# A nanobody interface with a NadR/Ttd14 AAA domain-containing protein

The target was the NadR/Ttd14 AAA domain-containing protein of Acetonema longum.

Target sequence: MNTMRIAIAGAHGIGKSFLANQLVEQCGYPLLTGVAGKVANVMGVKTIKDMEDESIETKMAYQSLVYWEMKELELEHQSFVADRSLYDVIAYMVWYGIPAHVGMFYHELAESQPYDLIIHCPIPDGFAPPEVRNGYKGNSRHELFNGILEVLLRRSQRDKQILWLPKERDQWLSISMNAIKDMLN

Starting nanobody, numbered sequentially along the chain: QVKLEESGGGSVQAGGSLRLSCAASGHIDRILLVGWFRQVPGKEREGVARILSEPRMIWYADSVRDRFTISQDNAKNTVYLQMNSLKLEDTAIYYCTLIRLLRGGESTLEQVWGQGTQVTVSS

All structures and outcomes here were computed, and none was measured in an assay.

## CDR2 and the target's helices

Each step was compared with the template, the best design so far, initially the starting nanobody. The first substitution, p.Arg50Phe, replaced a CDR2 arginine that hydrogen-bonded to target Thr58. Per the model, it probably lowered affinity sharply. No reliable binding geometry emerged, perhaps because a phenyl ring cannot supply that hydrogen bond.

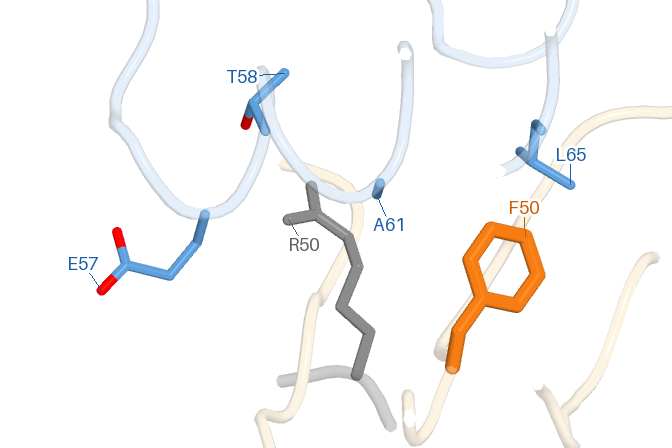
The p.Arg50Phe substitution near target Glu57, Thr58, Ala61 and Leu65, with the old side chain gray, the new one orange and target residues blue. The close-ups each come from a single predicted structure, whose polar contacts are dashed; the text counts only contacts that most of the models share.

The second step combined p.Leu52Ser in CDR2 with p.Gly104Lys in CDR3. Leu52 had rested against target Ser64, and the Gly104 backbone had hydrogen-bonded to target Glu76. As modeled, the pair appeared to impair binding severely, and the nanobody could not be placed with confidence. Lost nonpolar bulk or a stiffer loop might each have been responsible.

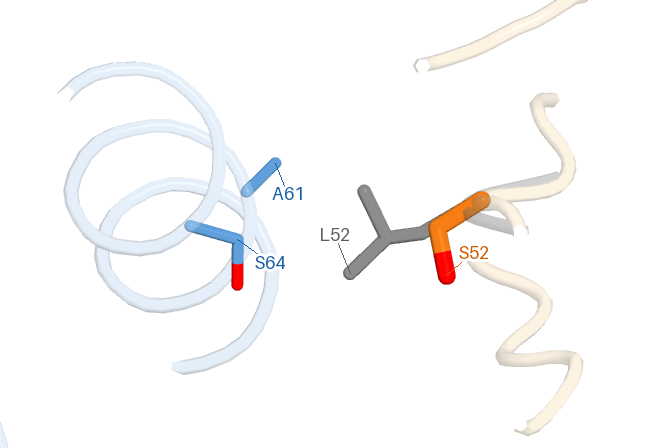
The p.Leu52Ser substitution near target Ala61 and Ser64, with the variant laid onto the template's pose.

## Around target Val42 and Trp68

Next, p.Gln111Asn shortened a CDR3 side chain that lay against target Val42. The prediction read as a probable gain in affinity, and this variant became the template. Asn111 kept the contact and added a hydrogen bond to the Val42 backbone, suggesting that the shorter amide was better positioned. Elsewhere, binder Glu54 met target Trp68, while framework Glu44 lost its salt bridge to target Lys46.

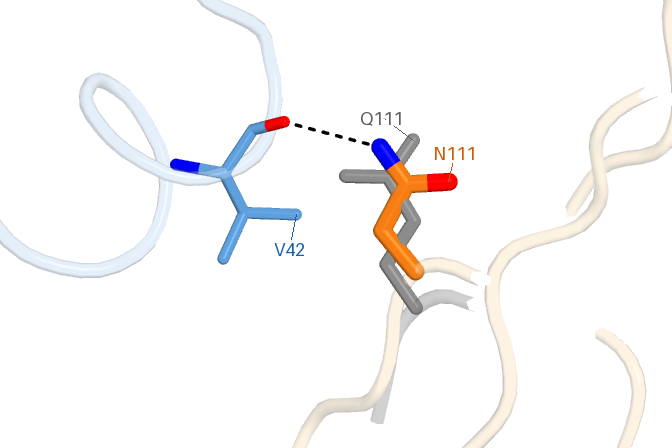
The p.Gln111Asn substitution beside target Val42.

In CDR1, p.Leu32Ala trimmed a leucine nestled against target Leu65 and Trp68. According to the model, affinity probably fell steeply. The complex became uncertain, plausibly because a methyl group left this hydrophobic patch poorly covered.

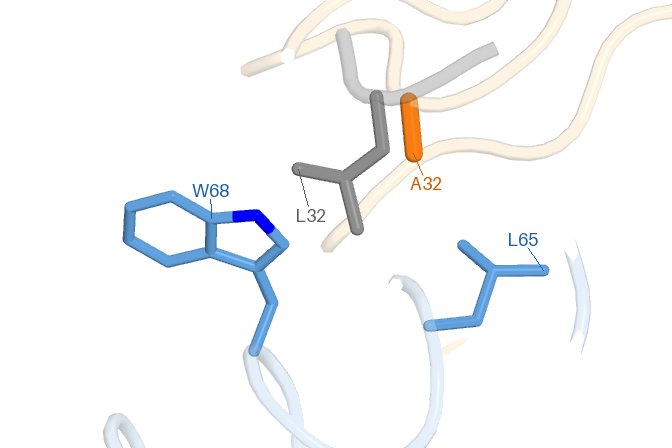
The p.Leu32Ala substitution near target Leu65 and Trp68.

The fifth step paired p.Arg50His with p.Asn111Ser, replacing the hydrogen-bond partners of target Thr58 and the target Val42 backbone. Modeled binding appeared much weaker, with no dependable placement. Both new residues were polar but shorter and may have fallen short of their partners, although their effects could not be separated.

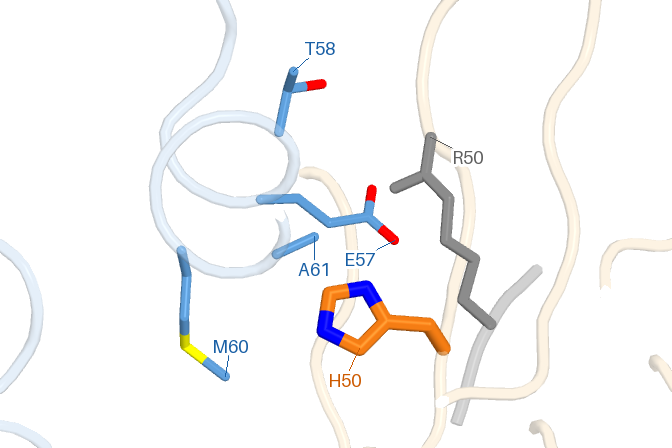
The p.Arg50His substitution near target Glu57, Thr58, Met60 and Ala61.

The substitution p.Leu101Pro altered a CDR3 leucine in contact with target Trp68 and Glu72. The computed verdict was a probable large loss of affinity. No trustworthy complex was obtained. Proline restricts the backbone and lacks an amide hydrogen, so it may have distorted the loop.

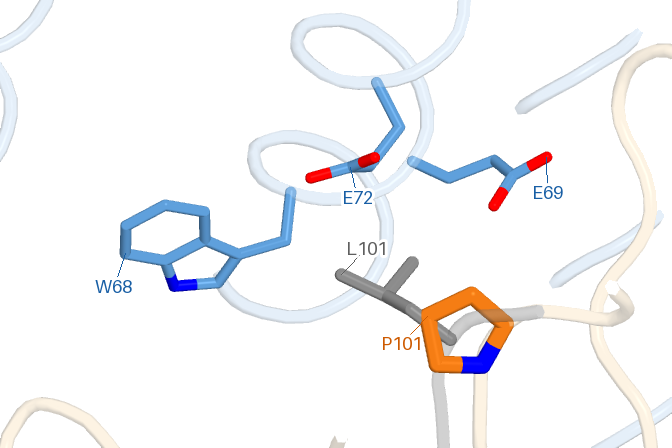
The p.Leu101Pro substitution near target Trp68, Glu69 and Glu72.

With p.Asn111Phe, an aromatic ring replaced the amide that touched target Val42 and bonded to its backbone. Per the model, this probably reduced affinity greatly. The binding mode was left unresolved. Although valine is hydrophobic, this site seemed to suit a compact hydrogen-bonding group better than a bulky ring.

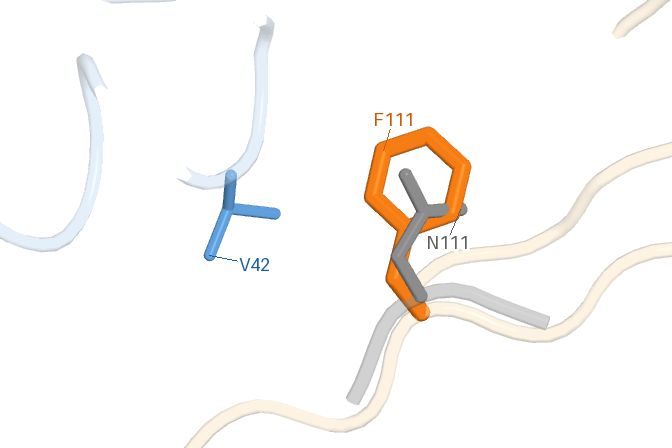
The p.Asn111Phe substitution beside target Val42.

## Target Met60 and the acidic patch

The eighth step joined p.Met57Ile in CDR2 to p.Glu106Gly in CDR3. Met57 had leaned on target Met60, whereas Glu106 had only grazed target Lys38 and Leu73. The modeled pair appeared to enhance binding, and both entered the template. Ile57 stayed against Met60, Gly106 made no persistent contact, and binder Leu101 lost touch with target Trp68. A more rigid side chain at 57 could have helped, as could removing a negative charge near the target's glutamates, but neither was tested alone.

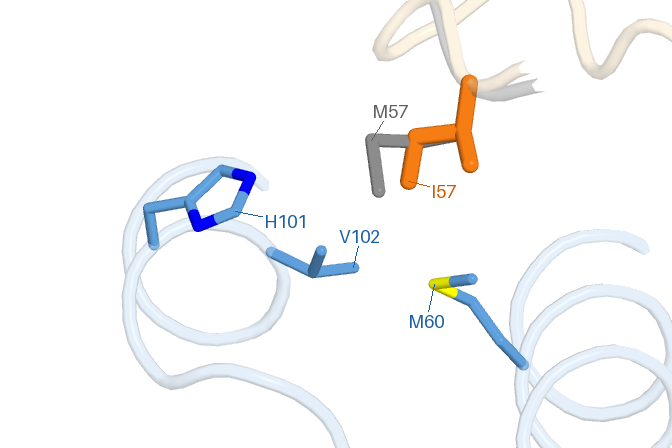
The p.Met57Ile substitution near target Met60, His101 and Val102.

The reversion p.Ile57Met was then combined with p.Gly104Asn. Ile57 had contacted target Met60, and the Gly104 backbone had bonded to target Glu76. The prediction pointed to a probable loss of affinity. Met57 now met target Val102 instead, and Asn104 had no stable partner. Either the shifted contact or the missing hydrogen bond might have explained the decline.

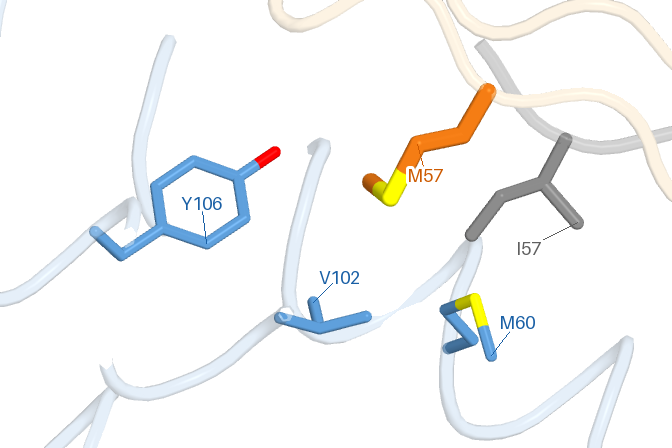
The p.Ile57Met substitution near target Met60, Val102 and Tyr106.

The tenth step introduced p.Leu101Tyr and p.Arg103Ala in CDR3. Leu101 had lain against target Glu72, while Arg103 had brushed target Glu72 and Glu76. By the model's account, affinity probably dropped. Yet Tyr101 retained the Glu72 contact and hydrogen-bonded to target Glu69 and the Trp68 backbone. Binder Trp59 reached target Ala61, and binder Ser107 engaged target Leu73 and Glu76. However, Ala103 made no lasting contact and Gly104 lost its bond to Glu76. Loop rearrangement, or the loss of a positive charge beside acidic residues, may have outweighed the additions.

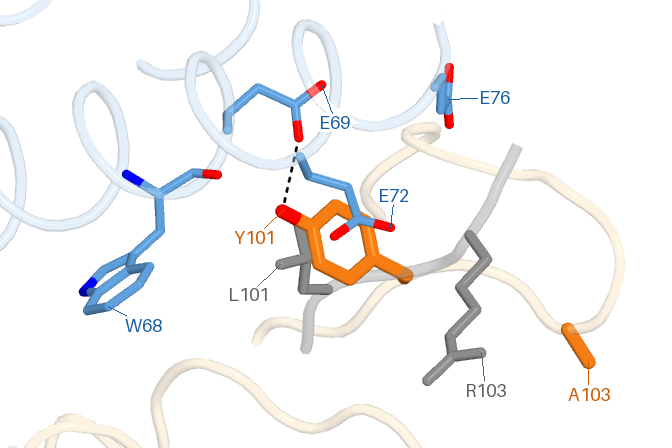
The p.Leu101Tyr and p.Arg103Ala substitutions near target Trp68, Glu69, Glu72 and Glu76.

Also in CDR3, p.Ile99Leu accompanied p.Asn111Val. Ile99 had bridged target Val42 and Leu65, and Asn111 had bonded to the Val42 backbone. In the model, binding appeared badly impaired, and no credible arrangement was found. Valine's side chain cannot hydrogen-bond, which fitted the phenylalanine result, but altered branching at 99 may also have mattered.

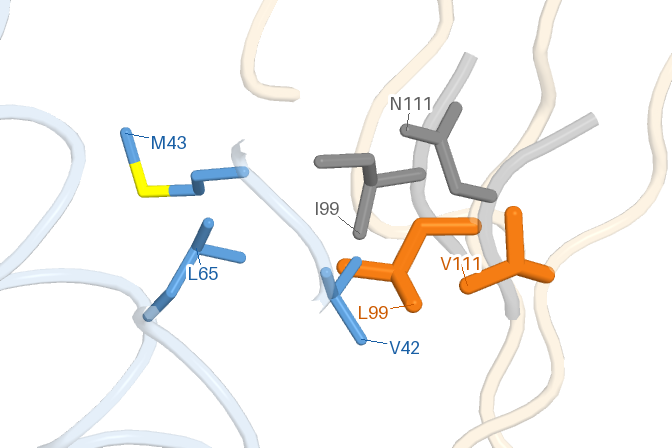
The p.Ile99Leu and p.Asn111Val substitutions near target Val42, Met43 and Leu65.

The single substitution p.Arg103His replaced the arginine that skimmed target Glu72 and Glu76. The computed reading was probably no real difference in affinity, so the template stood. His103 touched the same glutamates just as lightly, suggesting that this peripheral position did not require a full positive charge.

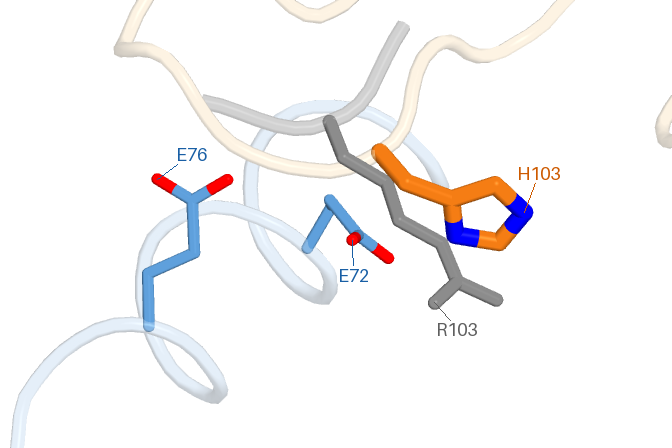
The p.Arg103His substitution near target Glu72 and Glu76.

Then p.Arg100Gln changed a CDR3 residue with no consistent target contact. Per the model, it probably raised affinity, and it was carried forward. Gln100 also stayed clear of the target, but binder Arg103 settled against target Glu72, and the backbones of binder Gly106 and Ser107 hydrogen-bonded to target Glu76. Binder Arg30 lost its salt bridge to Glu72. The benefit was presumably indirect, arising from a changed loop conformation.

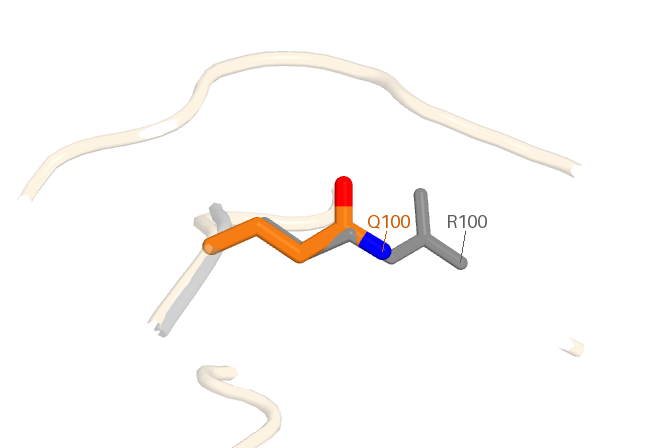
The p.Arg100Gln substitution, with no target residue close enough to be drawn.

## Nonpolar contacts of CDR2 and CDR3

In CDR2, p.Pro55Ala removed a ring seated against target Val102, Phe105 and Tyr106. As modeled, it appeared to weaken binding greatly. Ala55 retained only Phe105, and although binder Leu52 reached target Met60, binder Glu54 lost its Phe105 contact and its backbone hydrogen bonds with target Trp68 and Tyr106. Proline likely both filled this aromatic-rich site and held its neighbor in position.

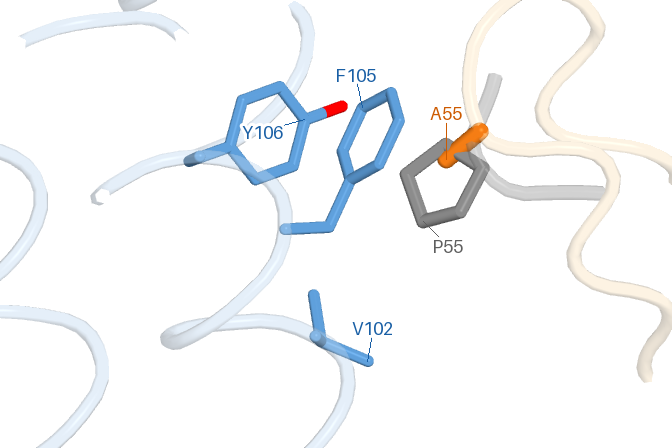
The p.Pro55Ala substitution near target Val102, Phe105 and Tyr106.

The substitution p.Leu109Tyr enlarged a CDR3 residue lying against target Val39 and Val42. The prediction indicated a probable steep loss of affinity. The docking geometry became unreliable, possibly because the long, polar-tipped ring could not fit where leucine had.

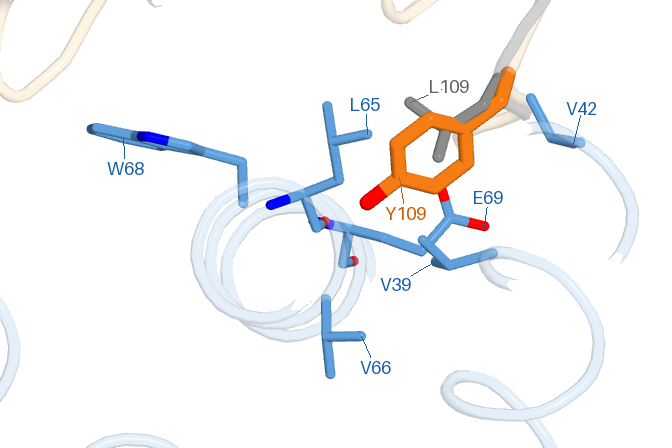
The p.Leu109Tyr substitution near target Val39, Val42 and Leu65, with the variant laid onto the template's pose.

## What the target asked of a binder

The best design carried p.Met57Ile, p.Arg100Gln, p.Glu106Gly and p.Gln111Asn. Its interface was modeled with confidence, and its predicted binding was far better than that of the starting nanobody.

Final sequence: QVKLEESGGGSVQAGGSLRLSCAASGHIDRILLVGWFRQVPGKEREGVARILSEPRIIWYADSVRDRFTISQDNAKNTVYLQMNSLKLEDTAIYYCTLIQLLRGGGSTLENVWGQGTQVTVSS

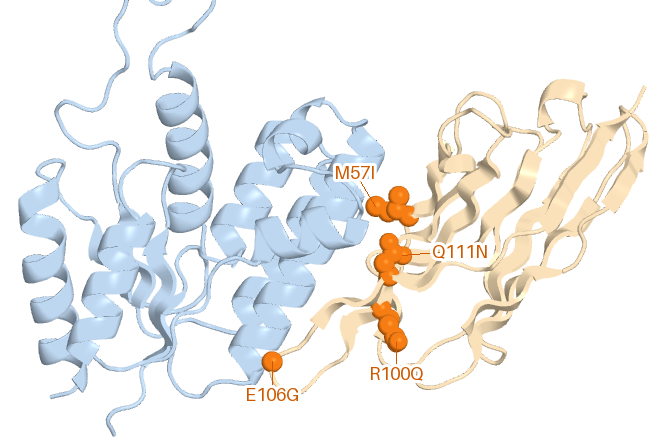
The final complex, with the target pale blue, the binder pale orange and side chains differing from the start shown as orange spheres.

The predictions favored closely fitted nonpolar side chains on the target's helices: binder Leu32 against Leu65 and Trp68, Pro55 against Val102, Phe105 and Tyr106, and Leu109 against Val39 and Val42. They also favored binder Arg50 as the hydrogen-bond partner of target Thr58, and the short amide of Asn111 for the target Val42 backbone.

Around target Glu72 and Glu76, the preferred CDR3 had Leu101, a neutral Gln100, and backbone hydrogen bonds from Gly104, Gly106 and Ser107, while position 103 accepted arginine or histidine. Support for binder Leu52, Ile57, Ile99 and both glycines came only from paired substitutions and was less certain.

The predictions argued against alanine at binder positions 32 and 55, aromatic rings at 50, 109 and 111, and proline at 101.